# Substitutions in a minibinder against thioredoxin domain-containing protein 17

The target is thioredoxin domain-containing protein 17 from Triatominae.

Target sequence: MLVKSQTVSDYEGFQKIIKNLEDKGESAVLIISGSRDETGKSWCPDCVKGIFFFFVNNKPFYAEPVVEKYLSTKITKHLNLVRIELEYHYFKDPKNPFRTSSKVRLTRIPTLMFWPGIKRLEENECGNDELLDLFFEDYIS

Starting binder sequence: QPFNPSEEDVAAVREFLRLSEAGDEEGAREVMRRQAEKSKNAFLREWLAPNADIVIEDDRRRRAQ

Modelled complex:
């Protein structure tokens, strides 16, 4: 299994995972997205609206399925993936630590970013294969 | 086609999107509610319909900006 993923829903969970990886001298890629409630209903408006368009047009218009397919088919080296799945009200709270952190500075979802590092893709950029190739260049040969 | 929608399903969801973008929120809700009641498409009933308000609210926020 080349991609090792872990999922958290808040900043405290994120900090614990990152501390563990840092203690091992390992880096990660973060994917920050909207969570689903207990009924499976997604709150992420760009992801949700994209699925409505996909249903109508039979063409993908949202980033998350493109990212998931990319991760499953293109990655050729070991990758730590940290999935940060935020509840709607948590994401919208201007005081939530993902937004106020100078290192994360979350504004939009989905967000792909390196940790540590400065490489970042936001929203529709995450669904662009050419941008994904550049973002993941060290992991795809 | 991963969803297997009927032509009526597609037309209803397309109309939903048009009404929501135009600011007719009540009309958008009604179109989706009516189609969810009669559609044989499980994805429309179980995923699209419960998530329709998220699309409406996002379109409202975009109009307010």
């Amino acid at each position: 299994m080349l991609v090792k993923s872990q999922t958290v829903s808040d900043y405290e969970g994120f900090q614990k995972i990152i501390k563990n990886l840092e203690d091992k001298g390992e880096s990660a890629v973060l994917i920050i997205s909207g969570s689903r409630d207990e009924t499976g209903k997604s709150w992420c408006p760009d992801c949700v609206k994209g699925i409505f368009f996909f249903f109508v047009n039979n063409k993908p218009f949202y980033a998350e399925p493109v990212v998931e397919k990319y991760l499953s088919t293109k990655i050729t080296k070991h990758l730590n993936l940290v999935r940060i799945e935020l509840e709607y009200h948590y994401f919208k709270d201007p005081k939530n630590p993902f937004r106020t952190s100078s290192k994360v500075r979350l504004t939009r979802i989905p967000t792909l970013m390196f940790w540590p590092g400065i490489k970042r893709l936001e929203e529709n950029e995450c669904g662009n294969d050419e941008l994904l190739d550049l973002f993941f260049e060290d992991y795809i040969s | 086609q991963p969803f297997n929608p009927s032509e009526e399903d597609v037309a209803a969801v397309r109309e939903f999107l048009r009404l929501s973008e135009a600011g007719d929120e009540e009309g958008a809700r009604e179109v989706m509610r009516r189609q969810a009641e009669k559609s044989k498409n499980a994805f429309l009933r179980e995923w699209l319909a419960p998530n329709a308000d998220i699309v409406i609210e996002d379109d409202r926020r975009r109009r307010a900006q």

All structures and effects on binding are computed predictions, not measurements.

## R62→N

In the starting design, which is the first reference, binder R62 in helix 4 forms a salt bridge with target D46. R62→N is predicted to leave the binder's hold on the target as it was. The variant cannot be placed reliably on the target, but the outcome suggests that this salt bridge contributes little.

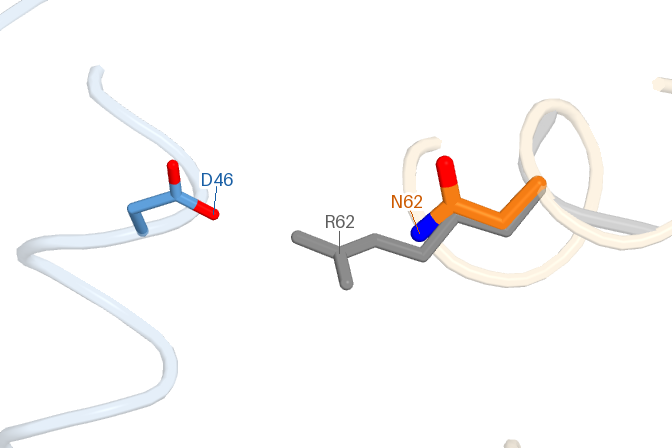
R62→N overlaid on the reference pose near target D46, with the old side chain gray, the new one orange and target residues blue. Only one of the repeated predictions is pictured each time, with dashes for its possible hydrogen bonds; the text follows the consensus of the predictions, so the two can differ.

## L44→R

Binder L44, in helix 3, rests against target F55. Following L44→R, the complex shows impaired binding in the prediction. The new contacts are uncertain; a charged side chain probably makes a poor replacement for leucine on this nonpolar surface.

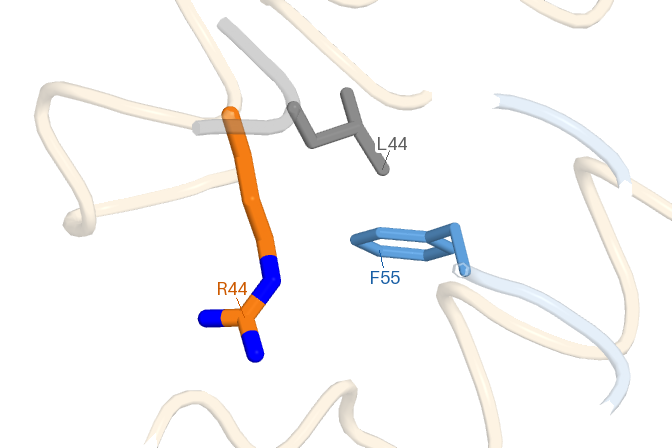
L44→R overlaid on the reference pose, with target F55.

## W47→Y

Binder W47, in helix 3, covers target V48, I51 and F52. The W47→Y variant is expected to bind about as well as the reference. Its placement is unresolved, though a smaller aromatic ring appears to suffice here.

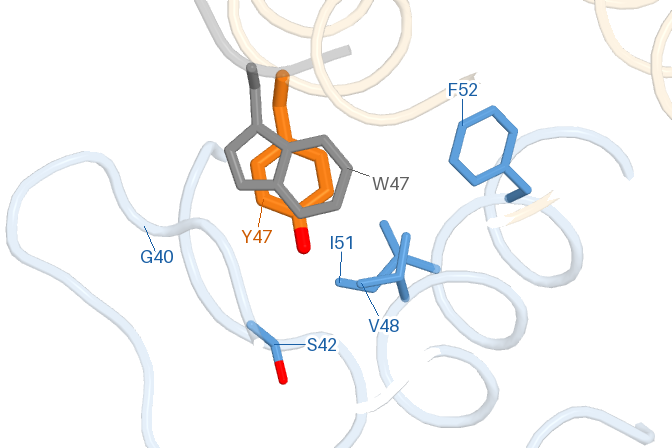
W47→Y with target V48, I51 and F52.

## F43→L

Binder F43, also in helix 3, contacts target I51 and F55. F43→L leaves the modelled hold on the target essentially unchanged. No dependable geometry emerges, but leucine may preserve enough hydrophobic surface to stand in for the ring.

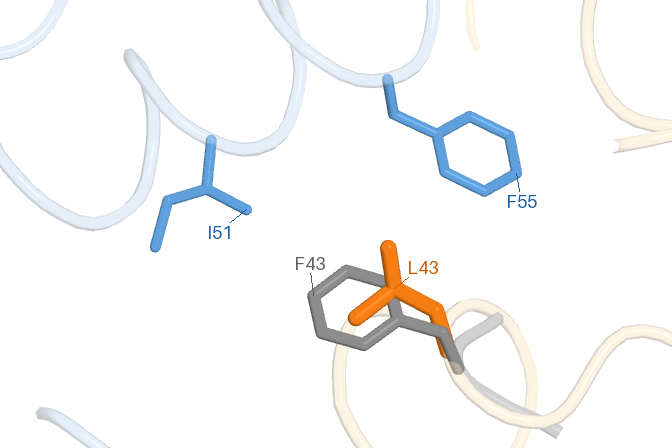
F43→L overlaid on the reference pose, with target I51 and F55.

## F16→S

Binder F16, in helix 1, lies against target F52. Following F16→S, predicted binding is impaired. The bound arrangement is uncertain; the small, polar serine presumably cannot cover the target's ring as phenylalanine does.

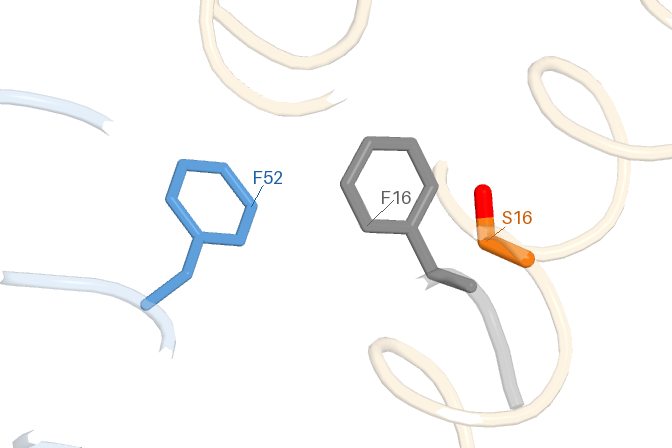
F16→S overlaid on the reference pose, with target F52.

## D58→N

Binder D58, in helix 4, touches target P45 and sits near the like charge of target D46. The D58→N variant is predicted to bind about as avidly as the reference. Asparagine keeps the proline contact and hydrogen-bonds to target D46, while binder W47 gains contact with target K41. These seemingly favorable changes do not explain the lack of benefit.

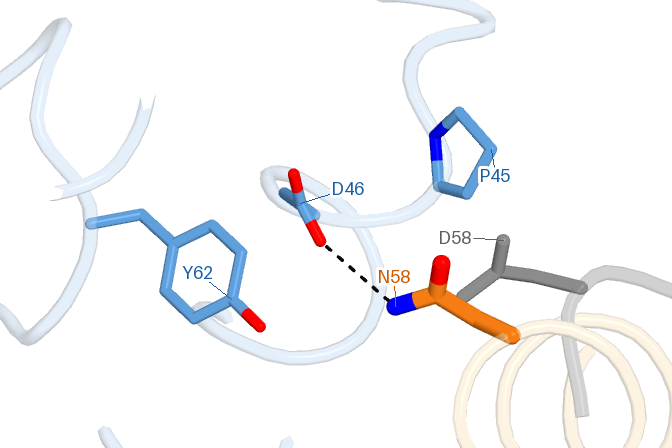
D58→N with target P45, D46 and Y62.

## I54→A

Binder I54, in helix 4, meets target V48. I54→A leaves the computed hold much as it was. Alanine only grazes target K41, and binder N51 gains contact with target F52. Either the bulk of isoleucine is dispensable or the added contact offsets its loss.

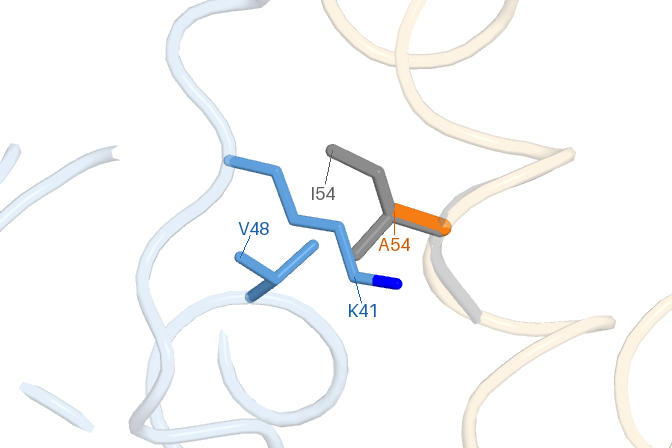
I54→A with target K41 and V48, the reference binder overlaid on the new pose.

## D59→Q

Binder D59, in helix 4, forms a salt bridge with target K49. Following D59→Q, the modelled complex shows weaker binding. Its contacts cannot be assigned reliably, but the loss of a negative charge opposite the lysine is a plausible cause. The starting design remains the reference.

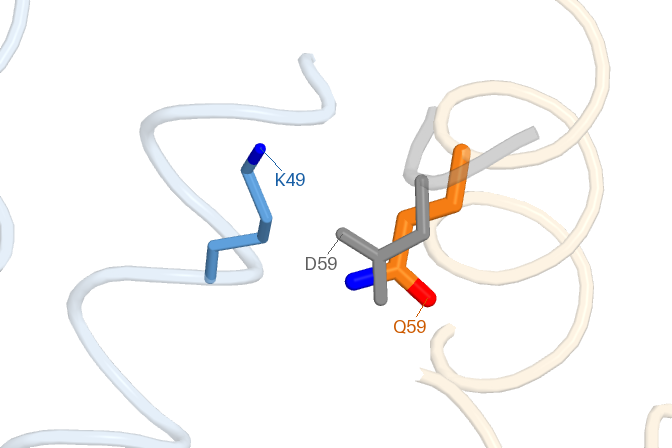
D59→Q with target K49.

## P2→M

Binder P2, in the N-terminal loop, makes only marginal contact with target F54. The P2→M variant is expected to bind more avidly than the reference, and replaces it.

Methionine lies against target K69. Binder F3 leaves target F54 and F55 for that same lysine, and binder F43 gains target F61 and A63. A long, flexible side chain in place of rigid proline may let the terminus settle along the aliphatic part of the lysine, so the benefit could stem from rearrangement as much as from methionine itself.

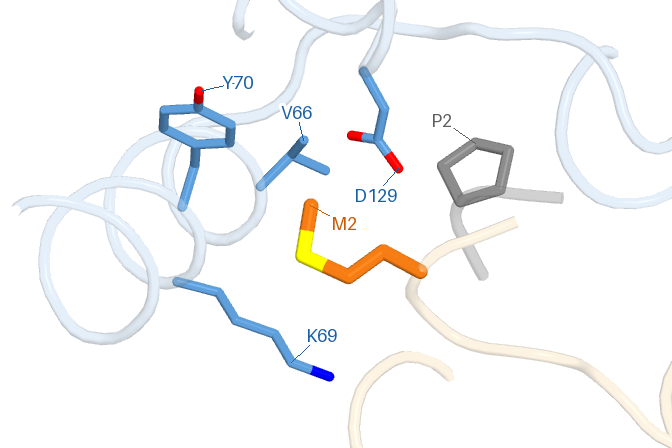
P2→M with target V66, K69 and Y70, the earlier binder overlaid on the new pose.

## D58→E

In the M2 reference, binder D58 still touches target P45, close to the negative charge of target D46. D58→E loosens the predicted hold. The geometry is unresolved. Since neutral asparagine is tolerated in the starting design, the longer acid may fit poorly or bring the like charges closer.

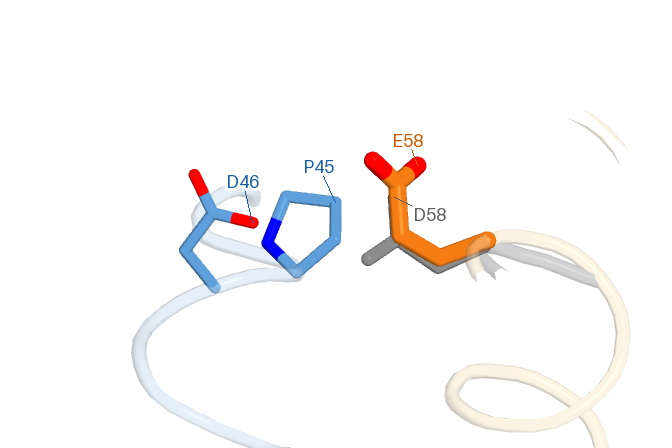
D58→E overlaid on the reference pose, with target P45 and D46.

## V10→I

Binder V10, in helix 1, contacts target V56. Following V10→I, computed binding is unchanged. Isoleucine keeps the same partner, while binder E21 no longer rests against target K49. The extra carbon apparently finds no useful surface.

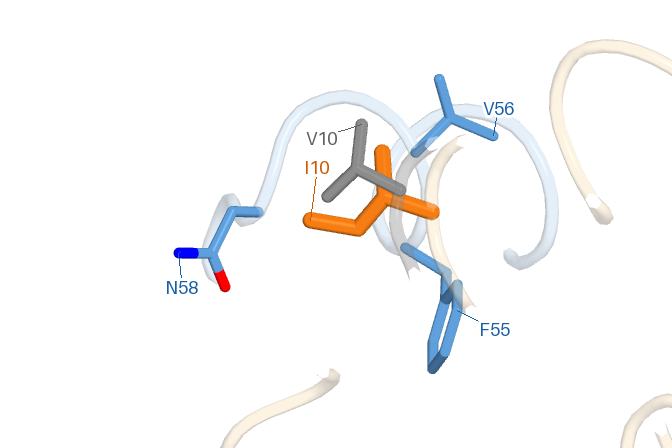
V10→I with target F55, V56 and N58.

## F3→R

Binder F3, in the N-terminal loop, now lies against target V66 and K69. The F3→R variant is predicted to bind less avidly than the reference. It has no reliable placement, but arginine probably gives up nonpolar packing and puts a positive charge beside the target's lysine.

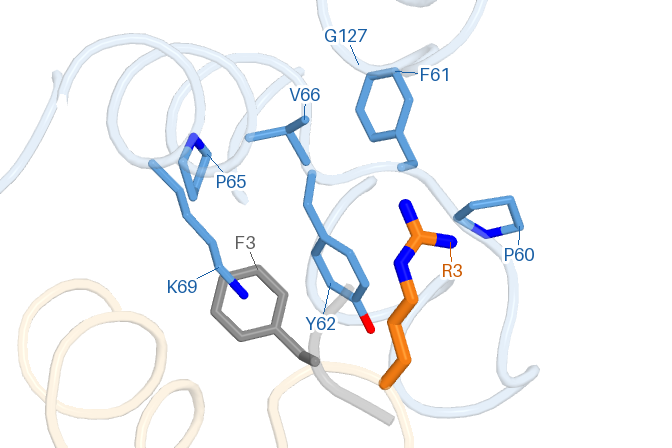
F3→R with target residues including P65, V66 and K69.

## W47→F/R62→K

Binder W47 contacts target V48, I51, F52, A63 and P65, while binder R62 pairs with target D46 near the like charge of target K49. W47→F/R62→K leaves the modelled hold looser than that of the reference.

The new contacts are uncertain, and neither substitution is tested alone. Phenylalanine lacks the polar group that tryptophan and the tolerated tyrosine each carry, which might matter, but the lysine or the combination could equally be responsible.

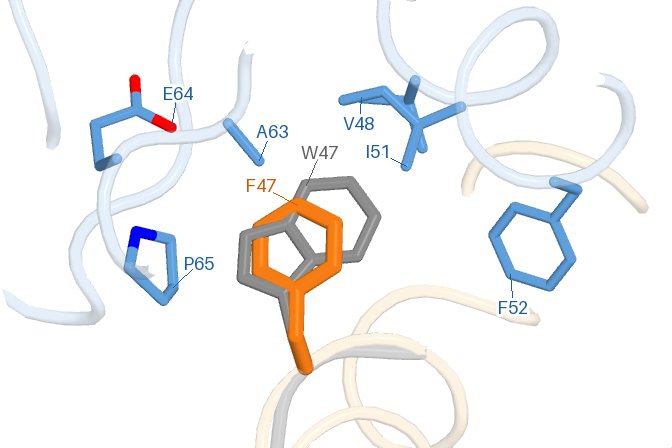
W47→F overlaid on the reference pose, with target V48, I51, F52 and P65.

## I54→T

In the M2 reference, binder I54 touches target K41, P45 and V48. Following I54→T, the complex shows greatly improved predicted binding, and this variant becomes the reference.

Threonine retains target P45 and V48 and hydrogen-bonds to the backbone of target S42. Binder N51 adds hydrogen bonds to the backbone of target G40 and S42, plus contact with target F52. Binder V13 loses its packing against target F52, as do binder L17 and E21 against target K49. Because alanine brings no gain in the starting design, smaller size alone is an unlikely explanation. The hydroxyl probably helps anchor the binder to the exposed backbone of this target loop.

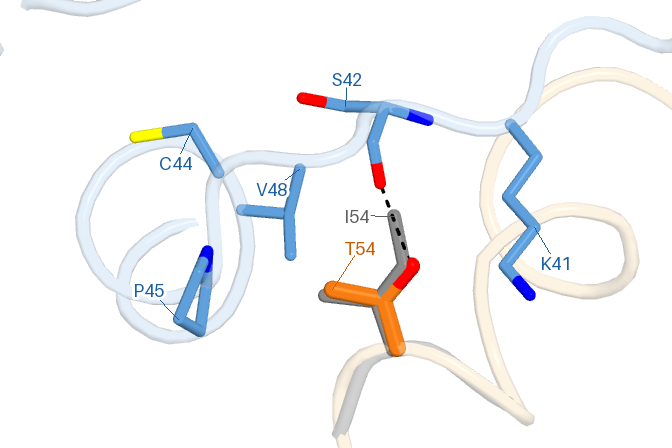
I54→T with target K41, S42, P45 and V48, the earlier binder overlaid on the new pose.

## W47→Y in the M2/T54 background

Binder W47 now contacts target V48, I51, E64 and P65. The W47→Y variant is expected to bind about as well as the reference. Tyrosine keeps only target P65, suggesting that the wider reach of tryptophan is not essential. The reference retains tryptophan.

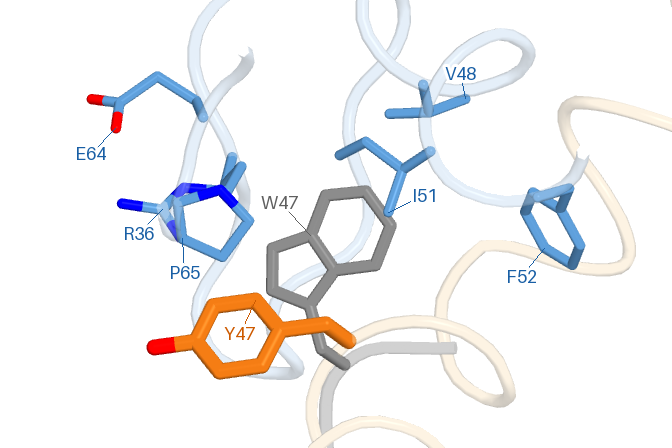
W47→Y with target V48, I51, E64 and P65.

## L48→Y

Binder L48, in helix 3, sits against target F52 and F55. L48→Y leaves the predicted hold far looser. Tyrosine keeps both partners and adds target I51, but binder F43 loses target I51 and F55, and binder N51 loses target F52. The large, polar-tipped ring seems to crowd its neighbors off the hydrophobic patch.

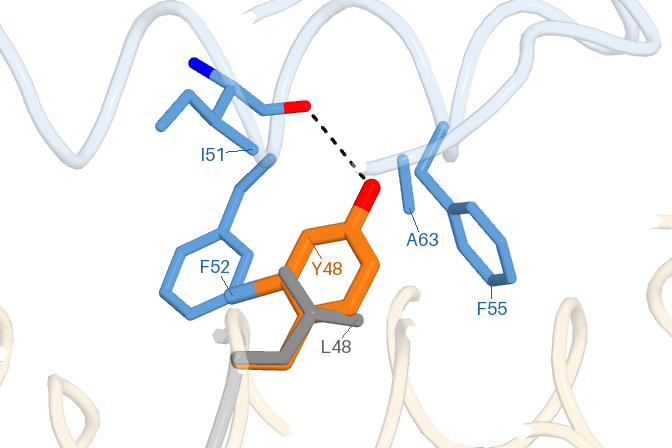
L48→Y with target I51, F52, F55 and A63.

## L48→I/V55→I

Binder L48 contacts target F52 and F55, and binder V55, in helix 4, contacts target K49 and F52. Following L48→I/V55→I, the complex shows improved computed binding, and both substitutions enter the reference.

Both positions keep their partners, with binder I48 also reaching target I51. Binder F43 gains target F54, whereas binder W47 and T54 lose target V48, and binder D58 loses its packing against target K49. Modest aliphatic changes may fill the space around the target's rings without the crowding inferred for tyrosine, although neither substitution can be credited alone.

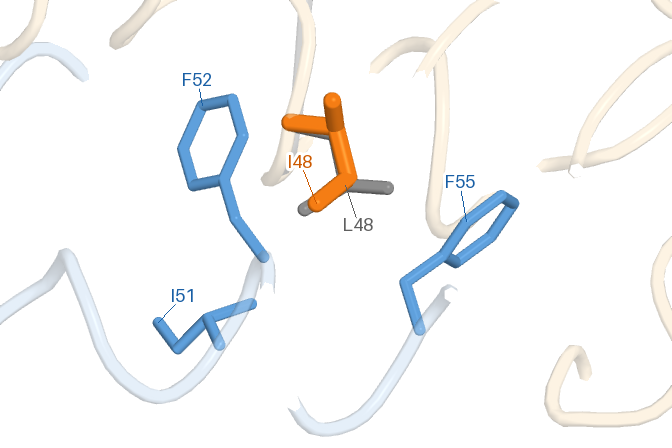
L48→I with target I51, F52 and F55.

## F16→L/I55→V

Binder F16 rests on target F52, and binder I55 touches target K49 and F52. The F16→L/I55→V variant is predicted to bind less avidly than the reference and is not carried forward.

Leucine scarcely reaches target F52, valine keeps both partners, and binder F3 loses target V66. Poorer coverage of target F52 would agree with the F16→S result, but the return to valine may also contribute.

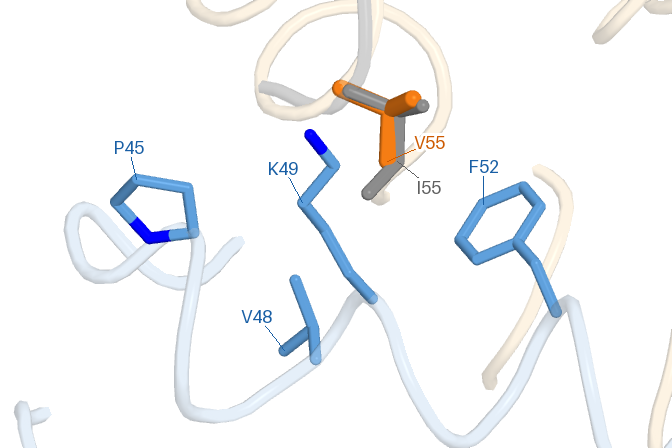
I55→V with target P45, V48, K49 and F52.

## P2→M/L48→I/I54→T/V55→I and what the target favors

The best design overall carries P2→M/L48→I/I54→T/V55→I. It is predicted to bind far better than the starting design, with a confidently modelled interface.

Final binder sequence: QMFNPSEEDVAAVREFLRLSEAGDEEGAREVMRRQAEKSKNAFLREWIAPNADTIIEDDRRRRAQ

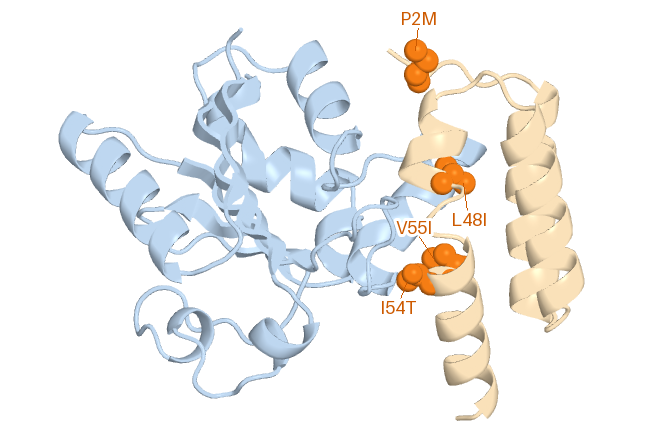
The final complex, with the target pale blue, the binder pale orange and side chains that differ from the start as orange spheres.

The predictions favor a closely fitted hydrophobic face over target I51, F52, F54, F55 and V56. The binder supplies aliphatic side chains at positions 10, 13, 17, 44, 48 and 55, with isoleucines favored as a pair at the last two, and phenylalanine at 16. Binder position 43 accepts phenylalanine or, at least in the starting design, leucine, and position 47 accepts tryptophan or tyrosine.

Beside this patch, the predictions favor short polar side chains, binder N51 and T54, that hydrogen-bond to the backbone of target G40 and S42. At the binder's N-terminus they favor F3 against target V66 and K69, together with M2, which has no direct contact in the final model and may act indirectly. An acid at binder position 59 is preferred to glutamine in the starting design, although its salt bridge is absent from the final interface.

The predictions argue against arginine at binder positions 3 and 44, serine at 16, glutamate at 58 and, most strongly, a bulky tyrosine at 48.